This site poses a problem of mixed charge. The target is a helix-turn-helix transcriptional regulator from Lactobacillaceae, a member of a family best known for binding DNA. The surface in question is built from helices and the loops between them, and it sets acidic and basic side chains close together, with small polar residues and a few greasy patches in between. A binder has to place opposite charges accurately, satisfy the polar groups and still bury some surface. An antibody Fv does this with loops from two chains, so each change below is placed by chain and by CDR loop.

All the structures and binding outcomes here are computed predictions, and only experiments could confirm them. Numbering runs sequentially along each chain as shown, not by an antibody numbering scheme.

Target sequence: MKINDILTRELKDPKFAEAYHADKEKSASALALYHTREEAGLTQADLAERANVPQSTIARIERGDNVTFDKLAEIAHAMGKTIKIEFTQ

Starting design, heavy chain and light chain: VH: EVQLVESGGGLVKPGGSLRLSCAASGYTVSDYYTHWVRQAPGKGLEWIGYIHAKLDSIHYNEKFKTRFTISVDKAKNSAYLQMNSLRAEDTAVYYCTRADKANGTLLYWGQGTLVTVSS VL: DIQMTQSPSSLSASVGDRVTITCRASEDVGLDLAWYQQKPGKVPKLLIYDADKLQTGVPSRFSGTGSGTDYTLTISSLQPEDVATYFCQQFSLGTYTFGQGTKLEIK

Structure prediction before any mutation:
Amino acid sequence: MKINDILTRELKDPKFAEAYHADKEKSASALALYHTREEAGLTQADLAERANVPQSTIARIERGDNVTFDKLAEIAHAMGKTIKIEFTQ
Amino acid sequence: EVQLVESGGGLVKPGGSLRLSCAASGYTVSDYYTHWVRQAPGKGLEWIGYIHAKLDSIHYNEKFKTRFTISVDKAKNSAYLQMNSLRAEDTAVYYCTRADKANGTLLYWGQGTLVTVSS
Amino acid sequence: DIQMTQSPSSLSASVGDRVTITCRASEDVGLDLAWYQQKPGKVPKLLIYDADKLQTGVPSRFSGTGSGTDYTLTISSLQPEDVATYFCQQFSLGTYTFGQGTKLEIK
């Protein structure tokens, strides 16, 4: 399944497009954490133990809940990663 | 059964050193976060630091970082708190605790050991 | 360095009263917050984890709520055995910070 094809169809709806762009930063953090953790071969429980945070915290971030930059950086460091921020159009 | 037993407390003069021990049973100490927490008489709880030996993870409250050292001896299934350059304000009951693996809270506590720093 | 401020520092209440203790963090702690009970002469005991989840074996009259910087422990109907000092604790950024404690007494 190609996610971009689904998004292209849904972004034609103006209300969907507004909601999507409003939540884009949350979605980016959630996707980045999910993919980075999966690439490292870690479960949510494994990452939580490494980062010394509750497993529920990892789960909330991956569901798209708000997270502070400092918290996300601590979690990234537990995987041997750093955070790169880019401002895009 | 998870148990932690602190020992090594006692009377020490200012400027002295003391090593506290935390003997763990019912689990492997190096597989969990072990914390040290203290409580001065009539006062609140103060976090000192933690160690997870398997993950090579150690962190201190900045207040104690230069004088206190946390370590683990896997063979004795024990954690230690080395305290140097002791002051009267270090007088307290010292606890070791094991964090819950899933949520990180301080779930299991030892009975505490009293350290008195007095001239 | 996240600071935790509890209110009140002490309080006296009657059996059956609803008791509320608040904890304010100097910055957002993201639900990484726990509550502990310490009865006189005893070691601390975990009551609430993840800000609002009841630890096993803790009576259901205890509850927690809050988010961000403001958190509350509630005892819905005070019992005589609830005489204790209560502490909140955050651990949001790898350091653990306790509030100063709230001493609860029965009138």

In the starting model, the heavy chain gathers around the target's E49. Heavy-chain Y33, H52, L55 and K101 all touch it. The light chain covers a second area, where D32 reaches K71 and T57, D50 reaches S56, and F91 and L93 add packing. Each trial changes the working design, which is the best design found so far.

## Trial 1: light-chain position 30

The change is G to Q at position 30 of the light chain, in CDR-L1. The glycine has no side chain to offer, and its only contact is a hydrogen bond from its backbone to the target's R60.

The variant is predicted to bind better than the starting design, and it becomes the working design. In the model, Q30 keeps the backbone bond to R60. Its side chain adds hydrogen bonds to the backbone of N66 and T68 and to the side chain of T68, and it packs against V67 and T68. A likely reason is that a long polar side chain suits a loop with exposed polar groups.

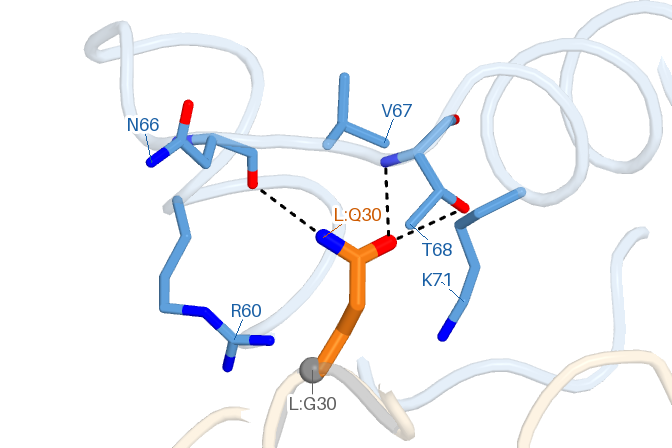
Light-chain G30 (gray) changed to Q (orange), with target residues R60, N66, V67, T68 and K71 in blue. Here and below, any dashes link polar atoms that lie close in one sampled model; the text counts only contacts that most of the models share.

## Trial 2: light-chain position 30 again

The change is Q to P at the same light-chain position. The glutamine now holds R60 through its backbone, and N66, V67 and T68 through its side chain.

The variant scores far below the working design, which stays as it is. The model does not settle on a reliable placement for this complex, so there are no new contacts to read. Proline has no polar side chain to replace glutamine's hydrogen bonds, and its rigid ring may also suit this loop poorly.

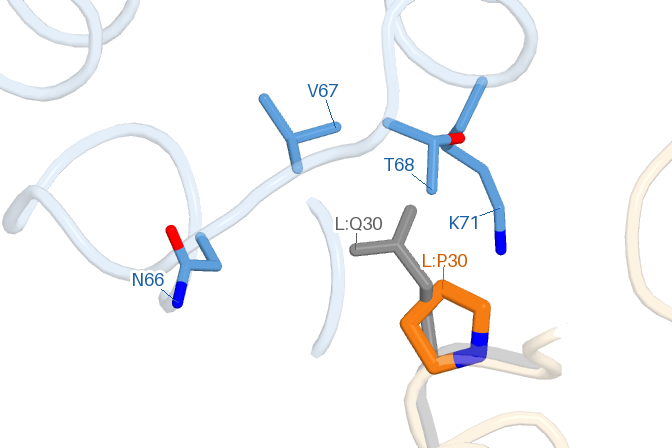
Light-chain Q30 changed to P, laid onto the earlier design's pose, near target residues N66, V67, T68 and K71.

## Trial 3: heavy-chain position 33

The change is Y to S at position 33 of the heavy chain, in CDR-H1. The tyrosine packs on the target's E49 and N52, and its side chain hydrogen-bonds to the backbone of E49.

The calculation strongly disfavors the serine, and the working design is kept. Again the predicted complex is too uncertain to yield contacts. Serine is polar too, but it is small and has no aromatic ring, so the lost packing surface probably matters.

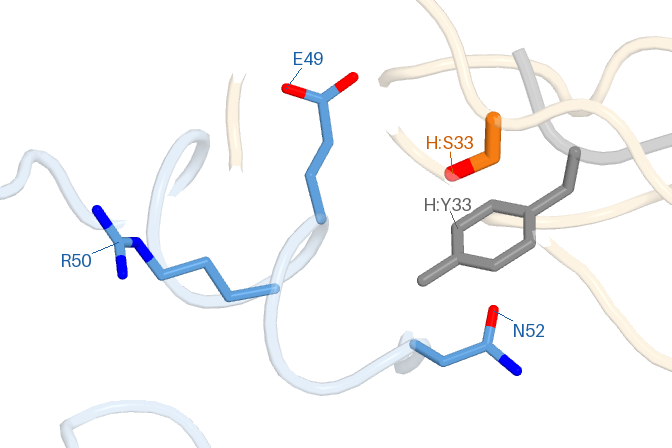
Heavy-chain Y33 changed to S, near target residues E49, R50 and N52.

## Trial 4: light-chain position 32

The change is D to F at position 32 of the light chain, in CDR-L1. The aspartate forms a salt bridge with the target's K71, hydrogen-bonds to T57 and packs on P54.

By the model, the phenylalanine variant is far less likely to bind, so the working design does not change. No dependable pose emerges for it. The likely cost is the negative charge: phenylalanine is bulky and greasy, and it cannot pair with a lysine as an acid does.

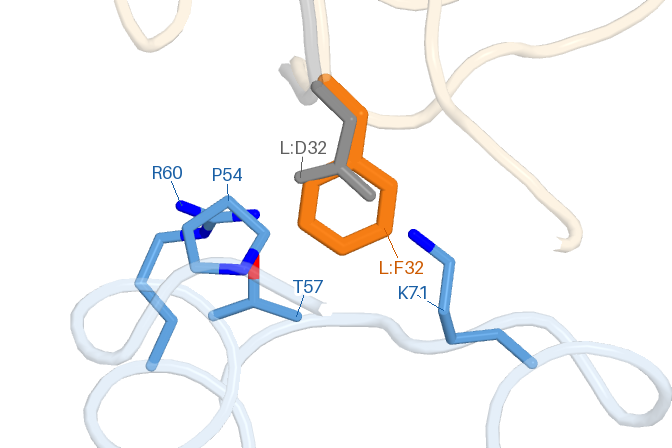
Light-chain D32 changed to F, laid onto the earlier design's pose, near target residues P54, T57, R60 and K71.

## Trial 5: heavy-chain position 104

The change is G to K at position 104 of the heavy chain, in CDR-H3. The glycine makes no lasting contact with the target.

The lysine variant scores far above the previous best and becomes the working design. K104 is modelled in a salt bridge with the target's E49, and it packs on E49, N52 and V53. The probable explanation is charge and reach together: a long basic side chain fills an unused spot beside an acidic residue.

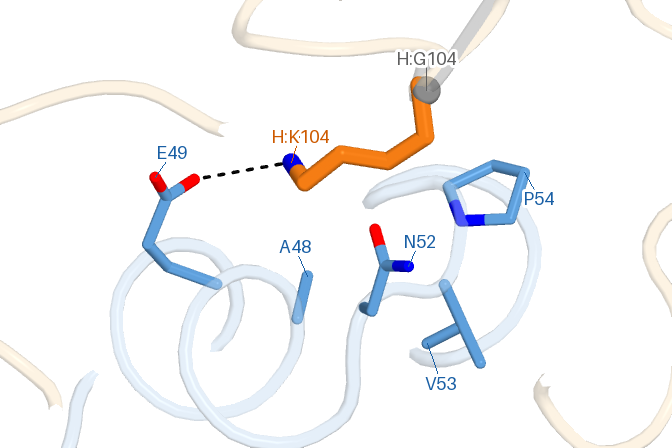
Heavy-chain G104 changed to K, near target residues A48, E49, N52, V53 and P54.

## Trial 6: heavy-chain position 101

The change is K to M at position 101 of the heavy chain, also in CDR-H3. This lysine packs on E49 and forms a salt bridge with it, so in the working design E49 is paired with two lysines, K101 and K104.

The methionine variant is predicted to bind far worse, and the working design stands. M101 keeps only a faint contact with E49, and the whole binder shifts its position in the model. Methionine is long but uncharged, which suggests that the positive charge is what counts here, even with K104 nearby.

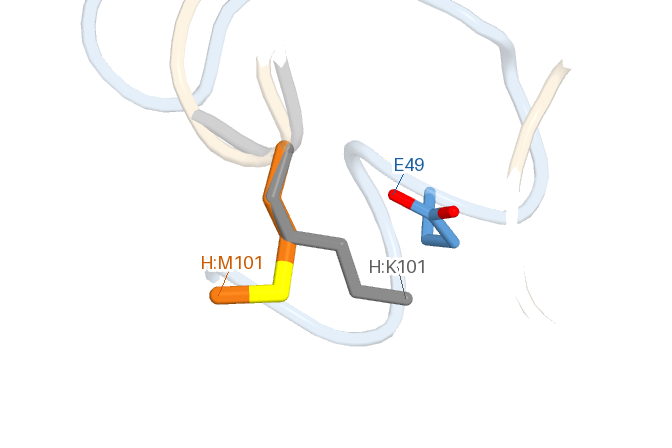
Heavy-chain K101 changed to M, near target residue E49.

## Trial 7: light-chain position 31

The change is L to V at position 31 of the light chain, in CDR-L1. The leucine packs against the target's R60.

The calculation sees essentially no difference, and the working design is retained. V31 makes only slight contact with R60, and the neighboring Q30 loses its backbone hydrogen bond to R60. These losses look unfavorable on paper, yet the prediction hardly registers them, so the contact at this position may contribute little.

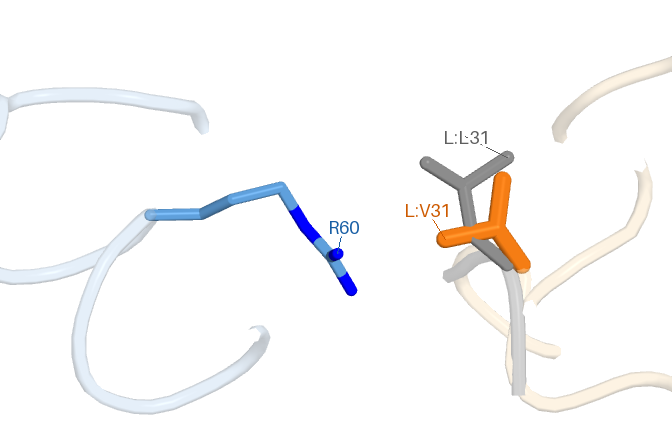
Light-chain L31 changed to V, near target residue R60.

## Trial 8: heavy-chain position 101 again

The change is K to Y at heavy-chain position 101. The lysine's role is as before: packing and a salt bridge, both with E49.

Tyrosine is strongly disfavored by the calculation, and the working design carries on unchanged. The model gives no trustworthy pose. Like methionine, tyrosine has no positive charge to set against E49, and the aromatic ring does not appear to make up for that.

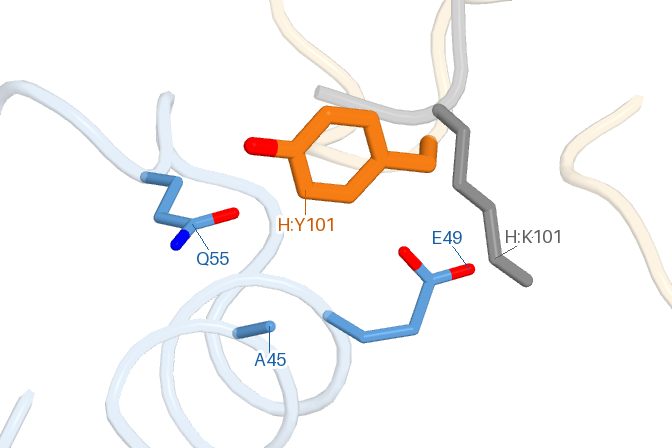
Heavy-chain K101 changed to Y, laid onto the earlier design's pose, near target residues A45, E49 and Q55.

## Trial 9: heavy-chain position 52

The change is H to K at position 52 of the heavy chain, in CDR-H2. The histidine hydrogen-bonds to E49 and packs on it.

This variant scores below the working design, which remains in place. K52 still packs on E49 and now forms a salt bridge with it, and heavy-chain Y50 gains a hydrogen bond to N52. Against that, heavy-chain L55 no longer packs on R50. One plausible reading is that E49, already paired with two lysines, has little to gain from a third.

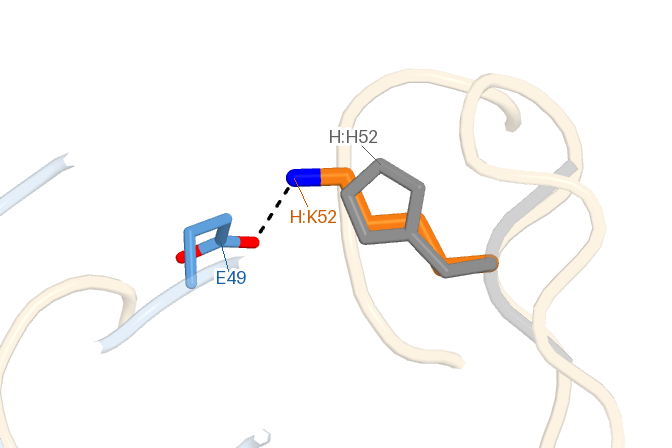
Heavy-chain H52 changed to K, near target residue E49.

## Trial 10: light-chain position 31 again

The change is L to Y at light-chain position 31, where the leucine packs on R60.

The variant comes out level with the working design, by the model, and is not carried forward. Y31 packs on R60 much as the leucine does. Since a smaller side chain and a larger aromatic one both leave the prediction about where it was, this position seems tolerant.

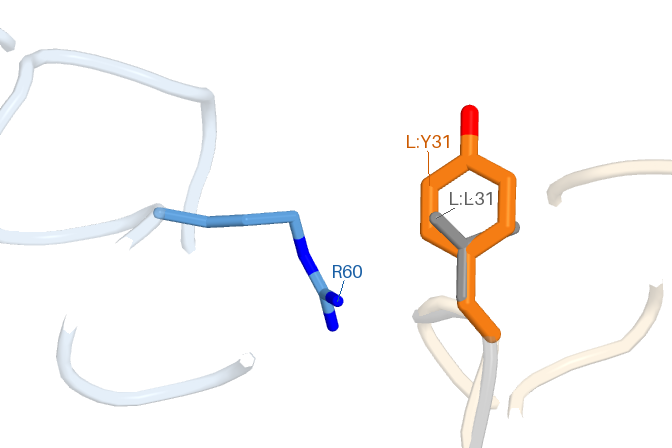
Light-chain L31 changed to Y, near target residue R60.

## Trial 11: heavy-chain position 31

The change is D to N at position 31 of the heavy chain, in CDR-H1. The aspartate has only a marginal contact with the target's E49.

The two designs are predicted to bind about equally well, and the working design is kept. N31 has the same marginal contact. Removing a negative charge near an acidic residue might be expected to help, but the side chain probably sits too far out to matter much.

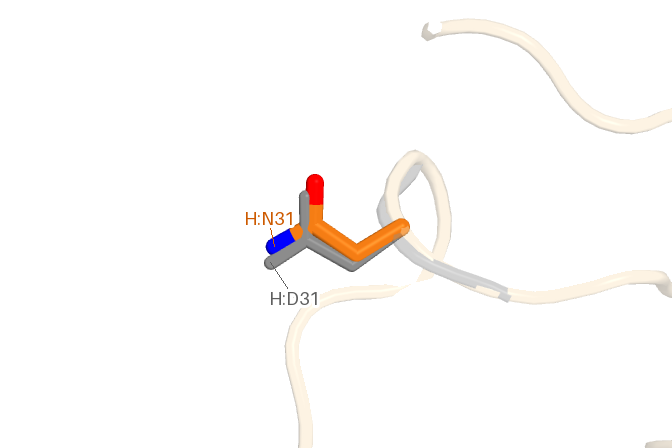
Heavy-chain D31 changed to N, with no target residue close enough to be drawn.

## Trial 12: light-chain position 96

The change is Y to L at position 96 of the light chain, in CDR-L3. The tyrosine has just a slight contact with the target's N52.

Leucine here is predicted to bind far worse, so the working design holds. L96 has no lasting contact with the target. Losing so small a contact does not explain so large a drop. The tyrosine may instead help support the binder's own loops, though the contacts cannot show this.

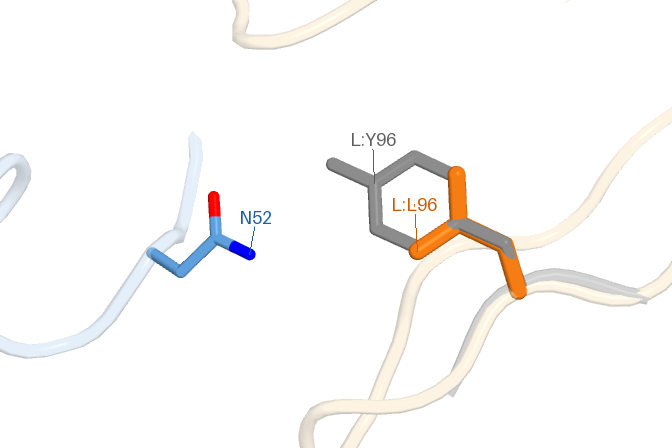
Light-chain Y96 changed to L, near target residue N52.

## Trial 13: light-chain position 32 again

The change is D to E at light-chain position 32. The aspartate pairs with K71, hydrogen-bonds to T57 and packs on P54.

The glutamate variant is favored by the calculation and becomes the working design. E32 keeps all three of those contacts. Nearby, light-chain Q30 gains packing on K71 and gives up its hydrogen bond to the side chain of T68. The contacts explain the gain only in part; glutamate keeps the acid and adds a little length, which may suit the lysine better.

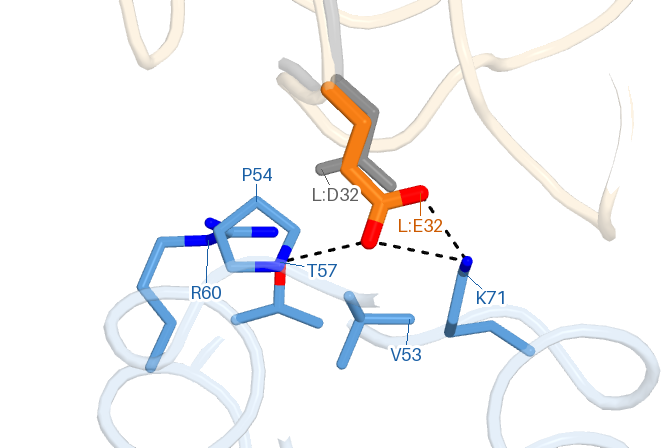
Light-chain D32 changed to E, near target residues V53, P54, T57, R60 and K71.

## Trial 14: heavy-chain position 33 again

The change is Y to E at heavy-chain position 33. The tyrosine still packs on E49 and N52 and hydrogen-bonds to the backbone of E49.

By the model, this variant is far less likely to bind, and the working design is unchanged. E33 keeps only a weak contact with N52. Heavy-chain K104 loses both its packing and its salt bridge with E49, and packs on P54 instead. An acid placed near E49 probably repels it and may compete for the lysine, on top of the loss of the ring.

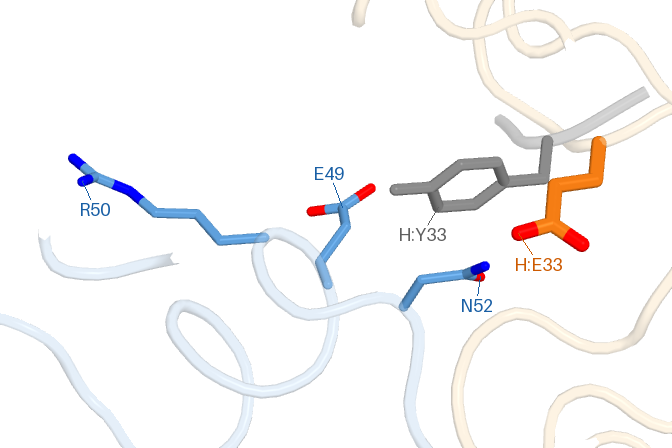
Heavy-chain Y33 changed to E, near target residues E49, R50 and N52.

## Trial 15: light-chain position 93

The change is L to V at position 93 of the light chain, in CDR-L3. The leucine packs on the target's D70, K71 and E74.

The valine variant scores below the working design and is set aside. V93 has only a slight contact with E74. Light-chain Q30 also loses its packing on K71, and light-chain S92 loses its hydrogen bond to K71. The shorter side chain probably covers too little of this patch.

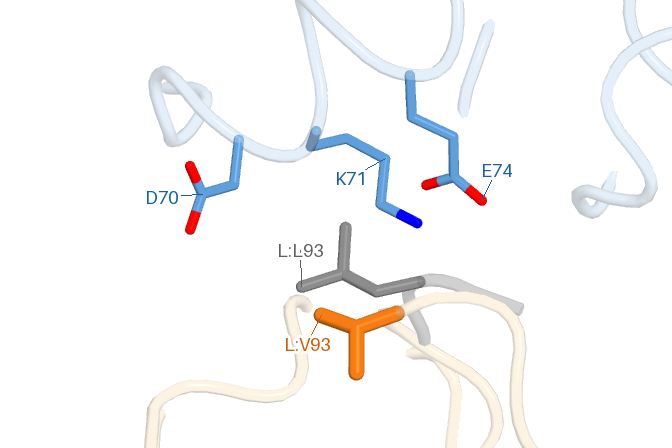
Light-chain L93 changed to V, near target residues D70, K71 and E74.

## The final design

The best design overall is the one reached in trial 13. It carries three changes from the start: G to Q at light-chain position 30, D to E at light-chain position 32, and G to K at heavy-chain position 104. It is predicted to bind far better than the starting design, with a confidently modelled interface.

Final design, heavy chain and light chain: VH: EVQLVESGGGLVKPGGSLRLSCAASGYTVSDYYTHWVRQAPGKGLEWIGYIHAKLDSIHYNEKFKTRFTISVDKAKNSAYLQMNSLRAEDTAVYYCTRADKANKTLLYWGQGTLVTVSS VL: DIQMTQSPSSLSASVGDRVTITCRASEDVQLELAWYQQKPGKVPKLLIYDADKLQTGVPSRFSGTGSGTDYTLTISSLQPEDVATYFCQQFSLGTYTFGQGTKLEIK

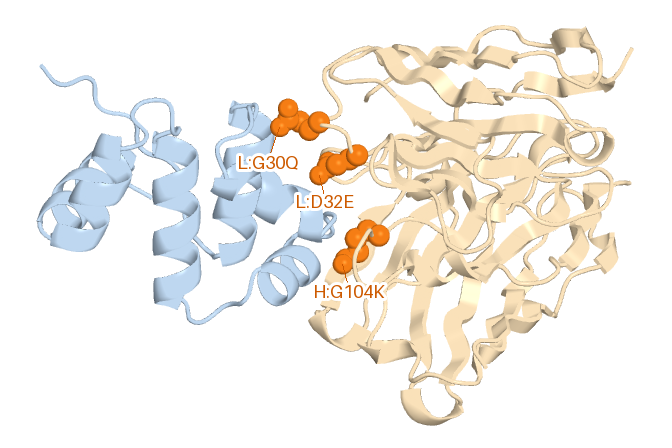
The whole final complex, with the target in pale blue, the binder in pale orange and the side chains that differ from the start as orange spheres.

## What this target wants from a binder

The predictions favor a heavy chain that surrounds E49 with complementary chemistry. Positions 101 and 104 call for lysine: at 101 both uncharged replacements are predicted to be much worse, and at 104 lysine is a large improvement on glycine, the only alternative tried. Position 33 favors tyrosine, while a small polar residue or an acid there is strongly disfavored. Position 52 does better with histidine than with lysine, so adding more positive charge around E49 is not a reliable route to improvement.

On the light chain, position 32 needs an acid facing K71, with glutamate preferred to aspartate and phenylalanine to be avoided. Position 30 favors glutamine, whose polar side chain reaches the loop at N66 to T68; proline is a poor choice. Position 93 favors leucine over the smaller valine. Position 96 should stay tyrosine, although its contacts do not say why.

Light-chain position 31 and heavy-chain position 31 look tolerant of the changes tried, so they are less promising places to seek gains. Overall, the predictions favor well-placed opposite charges, a long polar side chain at the loop and enough side-chain bulk to cover the surface between them.